# Mutating a minibinder against a bacterial thioesterase domain-containing protein

The target is a bacterial thioesterase domain-containing protein.

Target sequence: MSTPNPAYLDAVRDLVRHGSYPHLLGMELTELEPDRCVVGLEVAERHLQPYGIVHGGVLASLLDTATFWAAFVRLPHDTGLVNVDLKLNYLEAVPPNAGRLLTEGRCIRPGRTLSYTEAYVRDAAGRLIAHATSTVMALPGKGLPIDLPKFLD

Starting minibinder: HTLSAVERIREYLEDNDDYDELYDLLLKMYRIYYNYYGEDDFDYDTFIDEAVDVLKEDFGLDGYDEDDLREFLREFFEENEDELNFARR

Co-folded model of the target and the binder:
Amino acid sequence: MSTPNPAYLDAVRDLVRHGSYPHLLGMELTELEPDRCVVGLEVAERHLQPYGIVHGGVLASLLDTATFWAAFVRLPHDTGLVNVDLKLNYLEAVPPNAGRLLTEGRCIRPGRTLSYTEAYVRDAAGRLIAHATSTVMALPGKGLPIDLPKFLD
Amino acid sequence: HTLSAVERIREYLEDNDDYDELYDLLLKMYRIYYNYYGEDDFDYDTFIDEAVDVLKEDFGLDGYDEDDLREFLREFFEENEDELNFARR
């Protein structure tokens, strides 16, 4: 596989950091590499559901984001992608004082058209909070509007 | 009696119990593709290229001639035109 351009990857992380929905929730794409990504989120009061634990929808948003970006880097410059599905398992409740959640996305089988990804939400102690799998589909011509080479070769 | 290439592809999928899964996946892929590109940017030939890739990578048909896979897919989508028209509405 061609070597990813660090400047391109930095631009992607900036784009996600300043995106409307990631900003709304406070999600940050902190690591991005071939077949792997990490999404960070600091638990805040706005994430809580009526019983005072983190809303399952926040966990779903982390998993959807991580399963998506885990398949992104190896795709051509002009190619975007979309999750075809997302199957989630909620394993542990997250208290309001949990601090930082880290969600690792992995591409378990890359493909030119369909890639199969998974993601894991963990708390600061490394406890597995939630898990998901996803099929993601490549969308030729729908790449990000980043005027930099995606690969150094 | 000799089976056509399309008939051999269909038989392979049915023998592996994959036809229903492929059917559901292809319709879903078509709907997603059409929704993201829209009528103005939807390119049927490009979509068929992606569907050929799925047949080869995900359904074990990498040993089949690509023209035969394209013919299978075109017949598949022609046979299901009403379902595809409903999905676009």
């Amino acid at each position: 596989m061609s070597t990813p351009n660090p400047a391109y990857l930095d631009a992607v992380r900036d784009l996600v950091r300043h995106g409307s929905y990631p900003h709304l929730l406070g999600m940050e794409l902190t690591e991005l590499e071939p077949d792997r990504c990490v999404v960070g989120l600091e638990v805040a009061e706005r994430h809580l559901q009526p019983y005072g634990i983190v809303h399952g929808g926040v966990l779903a948003s982390l998993l959807d984001t991580a399963t998506f970006w885990a398949a992104f880097v190896r795709l051509p410059h002009d190619t975007g992608l979309v999750n075809v599905d997302l199957k989630l398992n909620y394993l542990e409740a997250v208290p309001p004082n949990a601090g930082r959640l880290l969600t690792e996305g992995r591409c378990i089988r890359p493909g030119r058209t369909l890639s199969y990804t998974e993601a894991y939400v963990r708390d600061a102690a490394g406890r597995l909070i939630a898990h998901a799998t996803s099929t993601v589909m490549a969308l030729p011509g729908k790449g990000l509007p980043i005027d930099l080479p995606k690969f150094l070769d | 009696h000799t089976l056509s290439a399309v008939e051999r592809i269909r038989e392979y999928l049915e023998d592996n119990d994959d036809y229903d899964e492929l059917y559901d996946l292809l319709l879903k892929m078509y709907r997603i593709y059409y929704n993201y590109y829209g009528e103005d940017d939807f390119d049927y030939d490009t979509f068929i290229d992606e569907a050929v890739d799925v047949l080869k990578e995900d359904f074990g048909l990498d040993g089949y001639d690509e023209d035969d896979l394209r013919e299978f897919l075109r017949e598949f989508f022609e046979e299901n035109e009403d379902e595809l028209n409903f999905a676009r509405r």

All structures and changes in binding described here were predicted by computer, and none was measured experimentally.

## 1. Positions 28, 33 and 54

The first candidate changed the binder's lysine 28 to glutamine, tyrosine 33 to arginine and valine 54 to isoleucine. On the target, these residues had respectively rested against Val84, grazed Met137, and touched Thr113 and Leu114.

Predicted affinity fell, so the starting sequence remained the working design. Gln28 and Arg33 gained hydrogen bonds to the target backbone, but Ile54 lost Thr113, as did a hydrogen bond from binder Asp53. Burying a charged arginine beside Met137 may also have been costly.

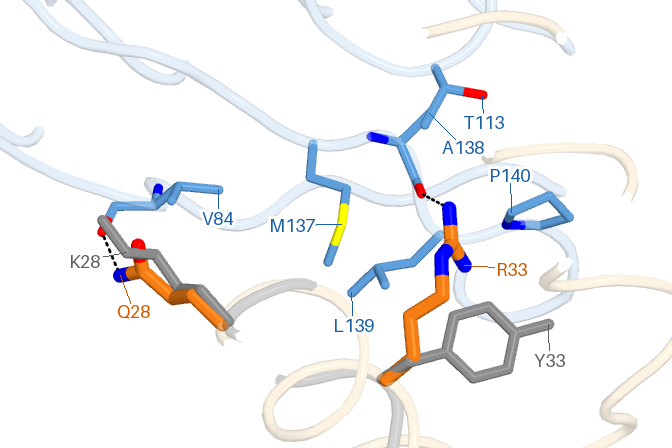
Tyrosine 33 to arginine and lysine 28 to glutamine near target Val84, Met137 and Ala138, with old side chains gray, new ones orange and target residues blue. Dashes in these pictures mark polar contacts in a single prediction; the text follows the consensus of the predictions, so the two can differ.

## 2. Positions 28, 54 and 58

Next, lysine 28 went to phenylalanine, valine 54 to threonine and aspartate 58 to tryptophan. Besides the contacts of the first two, this put at stake Asp58's salt bridge to target Arg109 and hydrogen bond to target Tyr116.

This was a far poorer predicted binder. It could not be placed reliably on the target, so any explanation, such as the missing negative charge at 58, is a guess.

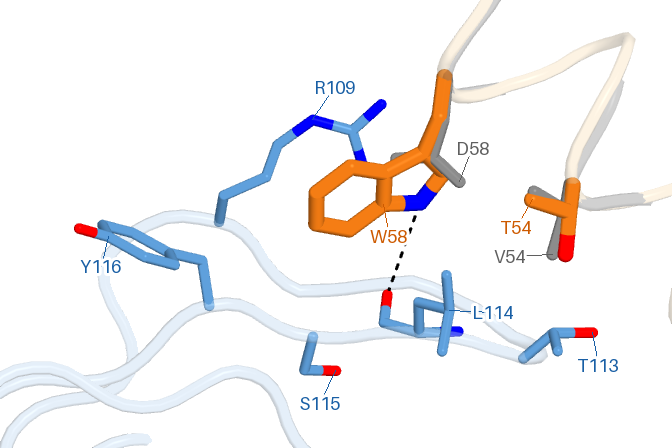
Aspartate 58 to tryptophan and valine 54 to threonine near target Arg109, Leu114 and Tyr116.

## 3. Positions 32 and 37

On the binder's second helix, isoleucine 32 became tryptophan and tyrosine 37 became glutamine. Ile32 had covered target Val82, Val84 and Met137, while Tyr37 lay along Leu139, Pro140 and Lys142, hydrogen bonding to the backbone.

The pair was expected to hurt. Trp32 lost Met137, and Gln37 kept a backbone hydrogen bond but no longer lay against Leu139 or Pro140. Both probably fitted this nonpolar surface less well.

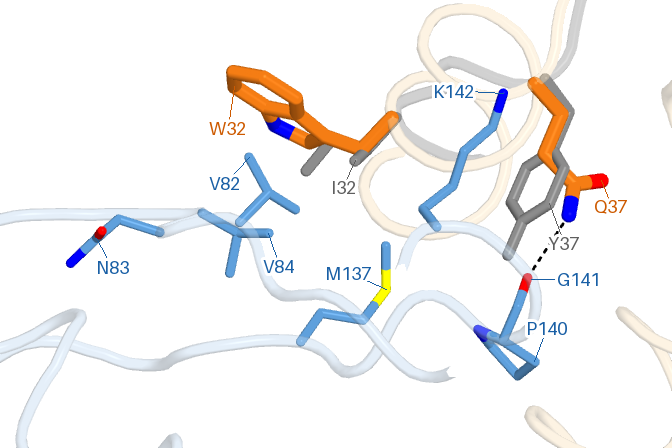
Tyrosine 37 to glutamine and isoleucine 32 to tryptophan near target Val82, Val84, Met137 and Pro140.

## 4. Positions 29 and 59

This candidate changed methionine 29 to leucine and phenylalanine 59 to tyrosine. Met29 had touched target Met137; Phe59 sat in a loop without lasting target contact.

Predicted affinity rose, and this became the working design. Leu29 reached target Val84 and Leu114 as well as Met137, while Tyr59 stayed off the interface. Branched leucine probably filled that hydrophobic patch better, although it was not tested alone. Elsewhere, binder Lys56 now sat near target Arg112, a like charge.

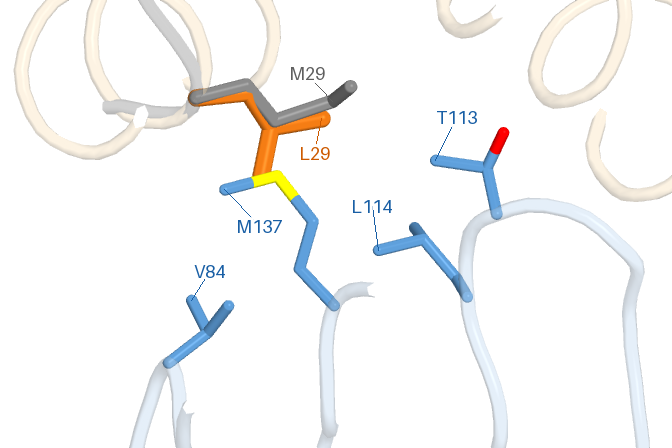
Methionine 29 to leucine near target Val84, Leu114 and Met137.

## 5. Positions 50, 53 and 58

The third helix took glutamate 50 to aspartate, aspartate 53 to glutamine and aspartate 58 to leucine. Glu50 had touched target Thr113 and Pro140, and the aspartates had paired with target Arg112 and Arg109, respectively.

These mutations were predicted to destabilize the complex. Both salt bridges vanished, along with the hydrogen bond to Tyr116 and binder Glu57's bridge to Arg112. Asp50 fell short of Pro140. Leaving the target's arginines without those partners is a plausible cause.

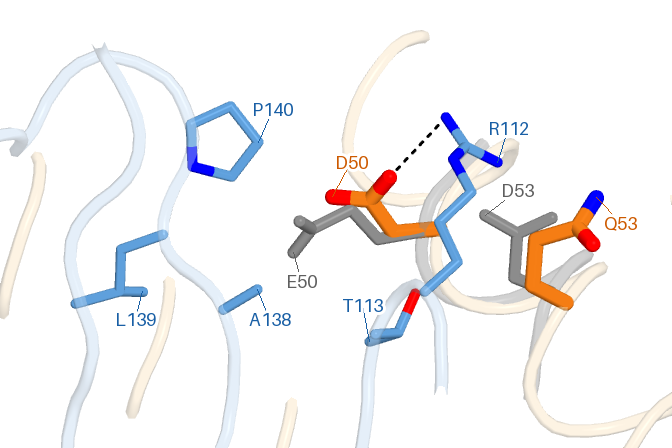
Glutamate 50 to aspartate and aspartate 53 to glutamine near target Arg112, Thr113 and Pro140.

## 6. Positions 29 and 57

Here leucine 29 became tryptophan and glutamate 57 became glutamine. Leu29 had occupied the hydrophobic patch, while Glu57 held target Arg112 by a salt bridge and a hydrogen bond to its backbone.

Predicted affinity dropped sharply. Trp29 lost target Val84 and Leu114, Gln57 only skimmed the target, and binder Glu50 lost its contacts too. An oversized ring, a missing charge or both may have dislodged the helices.

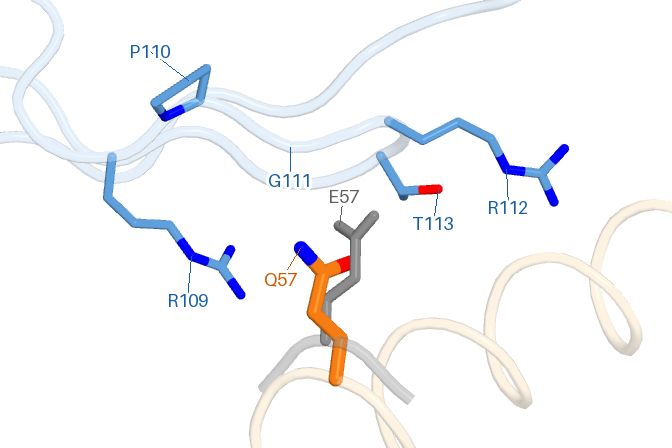
Glutamate 57 to glutamine near target Arg109, Gly111 and Arg112.

## 7. Positions 29, 32 and 46

Leucine 29 returned to methionine, alongside isoleucine 32 to alanine and threonine 46 to arginine. The first two had shared target Val84 and Met137, and Thr46 had touched Pro140.

The result was a poorer predicted binder. Met29 lost Val84, Ala32 hardly reached the patch, and Arg46 found no lasting partner. A new salt bridge from binder Lys28 to target Asp85 apparently could not offset the thinner packing.

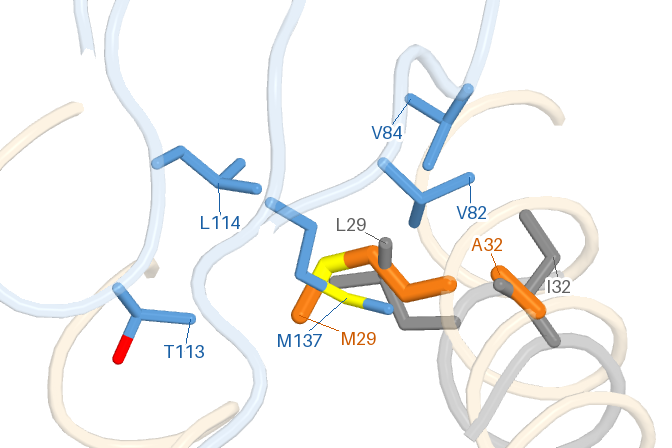
Leucine 29 to methionine and isoleucine 32 to alanine near target Val84, Leu114 and Met137.

## 8. Positions 32, 36 and 57

Isoleucine 32 to alanine now came with tyrosine 36 to phenylalanine and glutamate 57 to methionine. Ile32 had contacted target Val84 and Met137, Tyr36 had met Val82 and Leu139, and Glu57 had gripped Arg112.

The combination was predicted to be deleterious. Phe36 traded Val82 for Lys142, Ala32 again made only faint contact, and Met57 lost the bonds to Arg112. Those last two losses seem the likelier causes.

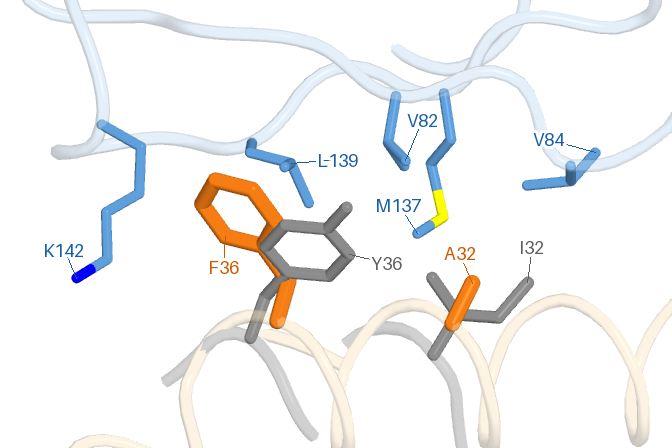
Tyrosine 36 to phenylalanine and isoleucine 32 to alanine near target Val82, Val84 and Leu139.

## 9. Positions 32, 54 and 58

The mutations were isoleucine 32 to methionine, valine 54 to methionine and aspartate 58 to tyrosine. The original residues had touched target Val84 and Met137, Thr113 and Leu114, and Arg109 and Tyr116, respectively.

This set was expected to hurt badly. Met32 swapped Met137 for Val82, while Met54 kept valine's partners. Tyr58 hydrogen bonded to the target's Leu114 backbone but gave up the Arg109 salt bridge and Tyr116, again suggesting that bulk cannot replace aspartate here.

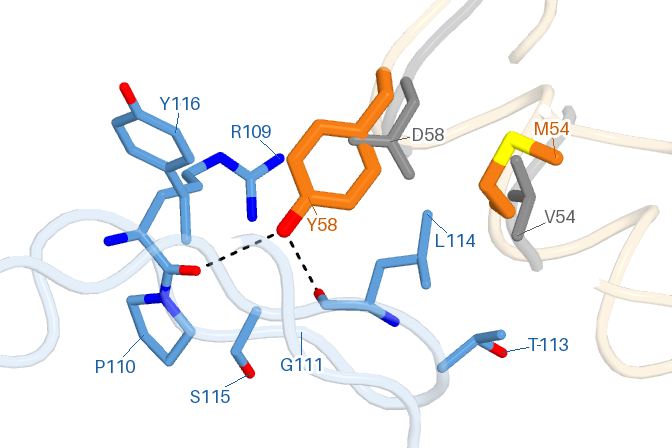
Aspartate 58 to tyrosine and valine 54 to methionine near target Arg109, Leu114 and Tyr116.

## 10. Positions 32, 53 and 56

Isoleucine 32 became leucine, aspartate 53 became asparagine and lysine 56 became glutamate. Ile32 had sat on the hydrophobic patch, Asp53 had paired with target Arg112, and Lys56 had lain near that same arginine.

The trio was predicted to be beneficial and was carried forward. Glu56 formed a salt bridge with Arg112, Asn53 hydrogen bonded to Arg112 and Thr113, and Leu32 kept Val84. Turning repulsion into attraction at 56 is an appealing explanation, though no candidate isolated it.

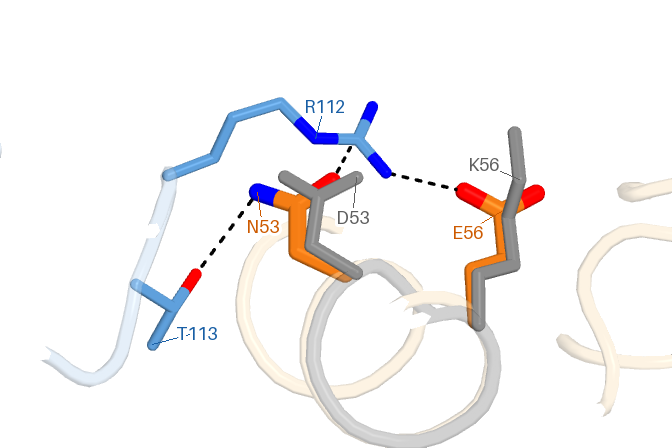
Aspartate 53 to asparagine and lysine 56 to glutamate near target Arg112 and Thr113.

## 11. Positions 24, 33 and 50

This candidate changed aspartate 24 to glutamate, tyrosine 33 to tryptophan and glutamate 50 to alanine. Asp24 had no stable partner on the target, Tyr33 touched Met137, and Glu50 met Thr113 and Pro140.

The changes were predicted to stabilize the complex, giving a new working design. Trp33 spread across target Met137, Leu139 and Pro140, so its larger ring may have supplied useful nonpolar contact. Ala50 kept the backbone hydrogen bond to Thr113, which needs no side chain, and Glu24 stayed clear.

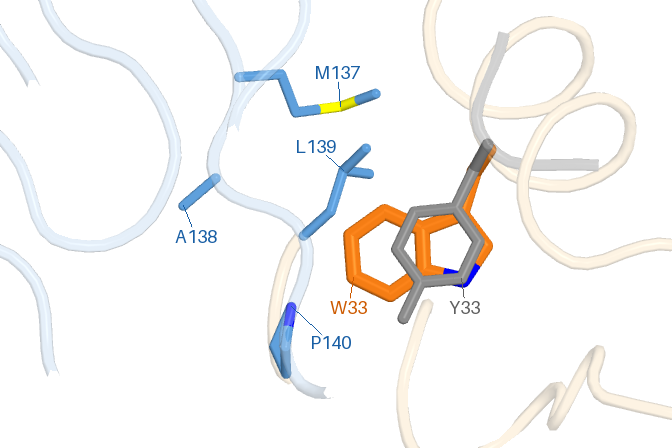
Tyrosine 33 to tryptophan near target Met137, Leu139 and Pro140.

## 12. Positions 22, 31 and 46

Leucine 22 went to methionine, arginine 31 to valine and threonine 46 to glutamine. None had been in sustained contact with the target.

Predicted affinity hardly moved, and the working design stood. Gln46 merely brushed target Pro140 and the others stayed away, consistent with positions outside the main interface.

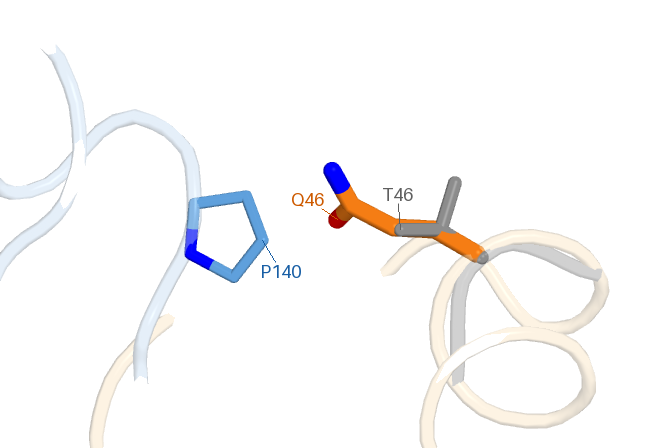
Threonine 46 to glutamine near target Pro140.

## 13. Positions 36, 57 and 75

Tyrosine 36 became phenylalanine, glutamate 57 became aspartate and glutamate 75 became alanine. Tyr36 had touched target Val82 and Leu139, Glu57 had bonded to Arg109 and Arg112, and Glu75 lay off the interface.

The set was predicted to be neutral and was not kept. Phe36 retained both partners, while Asp57 lost Arg109 but preserved the salt bridge and hydrogen bond to Arg112. Charge at 57 seemed to matter more than length.

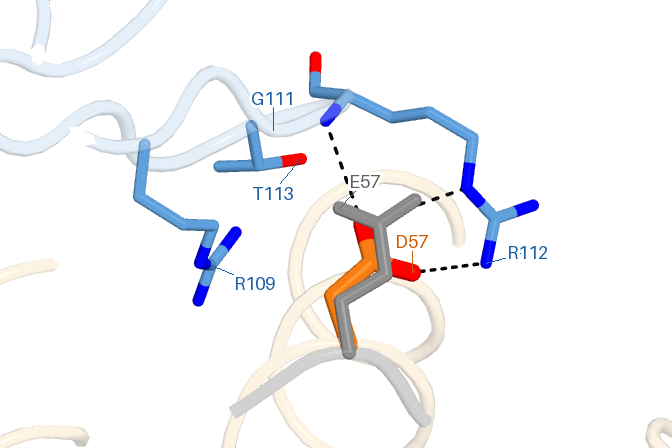
Glutamate 57 to aspartate near target Arg109 and Arg112.

## 14. Positions 28, 32 and 57

Next came lysine 28 to serine, leucine 32 to methionine and glutamate 57 to tyrosine. Lys28 had hydrogen bonded to the target's Val84 backbone, Leu32 now covered Val82, Val84 and Met137, and Glu57 held Arg112.

Predicted affinity fell steeply. Ser28 and Tyr57 scarcely met the target, and Met32 kept only Val82. Binder Asn53 and Glu56 also lost their bonds to Arg112, hinting that these polar contacts depend on one another.

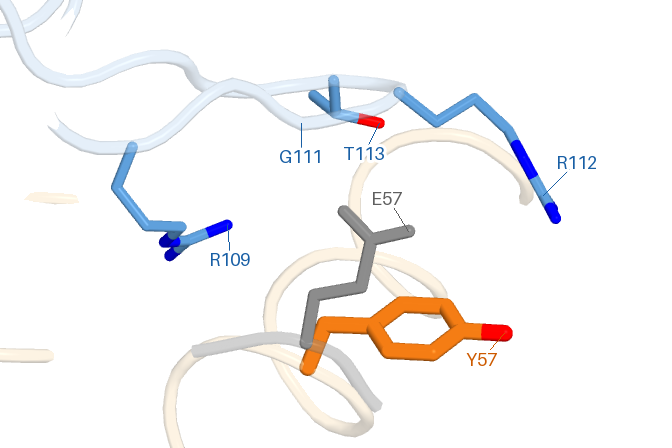
Glutamate 57 to tyrosine near target Arg109 and Arg112.

## 15. Positions 37, 53 and 57

This candidate changed tyrosine 37 to tryptophan, asparagine 53 to lysine and glutamate 57 to glutamine. Tyr37 had lain along target Leu139, Pro140 and Lys142, and the other two had bonded to Arg112.

It was a much poorer predicted binder. Trp37 lost Leu139 and the hydrogen bond to Pro140, Lys53 lost asparagine's hydrogen bonds, and Gln57 formed no salt bridge. Adding positive charge while removing negative charge beside Arg112 was probably unfavorable.

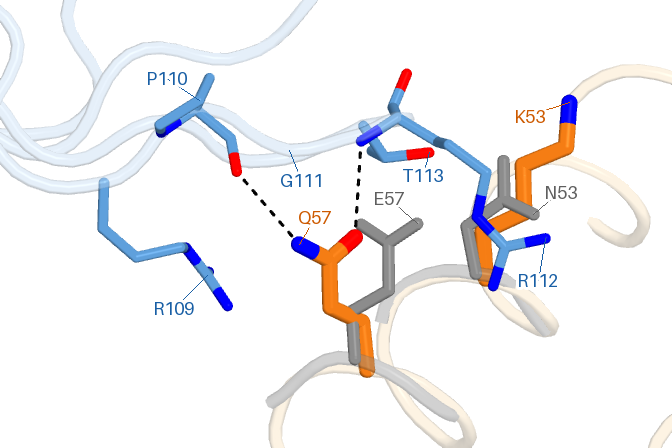
Glutamate 57 to glutamine and asparagine 53 to lysine near target Arg112 and Thr113.

## 16. Positions 35 and 69

Asparagine 35 became arginine and leucine 69 became lysine. Neither had engaged the target consistently.

The pair was expected to make little difference and was set aside. Neither new side chain found a target partner, although binder Lys28 lost its hydrogen bond to target Val84 and binder Ala50 settled against Thr113.

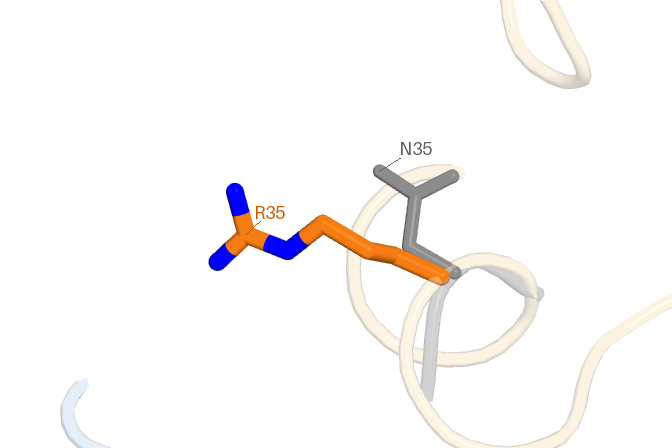
Asparagine 35 to arginine, with no target residue close enough to draw.

## 17. Positions 36, 46 and 57

Tyrosine 36 to phenylalanine and glutamate 57 to aspartate were combined with threonine 46 to glutamine. As before, Tyr36 had touched target Val82 and Leu139, Glu57 had held Arg112, and Thr46 had no regular partner.

Predicted affinity was essentially unchanged, and so the working design stayed. The new contacts matched those in candidates 12 and 13, supporting the idea that these substitutions are tolerated.

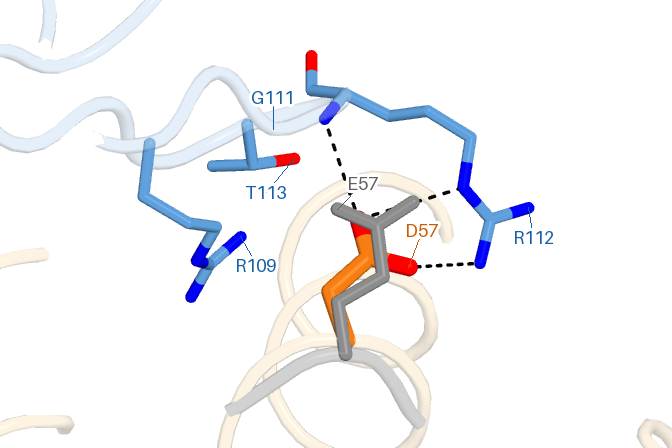
Glutamate 57 to aspartate beside target Arg109, Gly111 and Arg112.

## 18. Positions 9, 85 and 86

Isoleucine 9 went to valine, asparagine 85 to aspartate and phenylalanine 86 to arginine. These binder residues, in the first helix and the tail, had no persistent target contacts.

The mutations were predicted to be neutral and were not adopted, probably because the replacements also stayed away from the target.

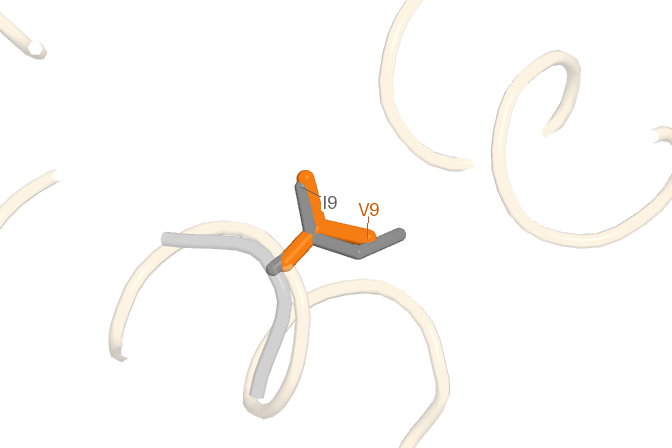
Isoleucine 9 to valine, with no target residue near enough to show.

## What the predictions favor

The best design was candidate 11, which also carried the mutations of candidates 4 and 10. It was a far better predicted binder than the start, with a confidently modelled interface.

Final minibinder: HTLSAVERIREYLEDNDDYDELYELLLKLYRLWYNYYGEDDFDYDTFIDAAVNVLEEDYGLDGYDEDDLREFLREFFEENEDELNFARR

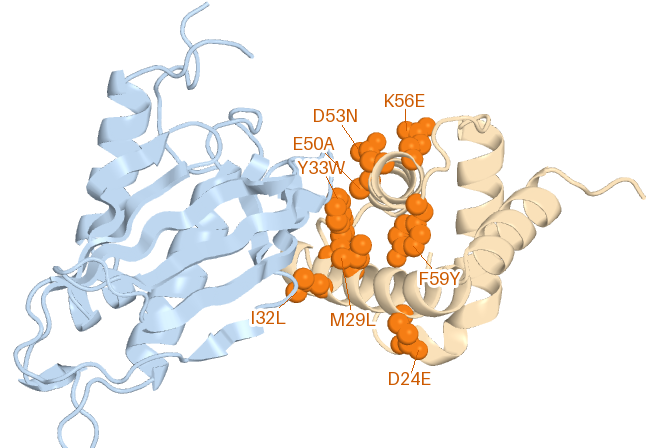
The final complex, with the target pale blue, the binder pale orange and side chains that differ from the start as orange spheres.

Because mutations came in groups, the preferences at individual positions are inferences. On the binder's second helix, the predictions favor nonpolar side chains fitted to target Val82, Val84, Leu114, Met137, Leu139 and Pro140: leucine at 29 and 32, tryptophan at 33, tyrosine or phenylalanine at 36, and tyrosine at 37. Lys28 borders this patch at Val84.

On the third helix, they favor negative charge facing the target's arginines: Glu56 and an acidic residue at 57 for Arg112, and Asp58 for Arg109 and Tyr116. Asn53 supplies hydrogen bonds, Val54 fits against target Thr113 and Leu114, and alanine suffices at 50.

The changes to avoid are those seen in poorer predicted binders: removing the charge at 57 or 58, adding positive charge near target Arg112, shrinking 32 to alanine, or placing tryptophan at 29, 32 or 37.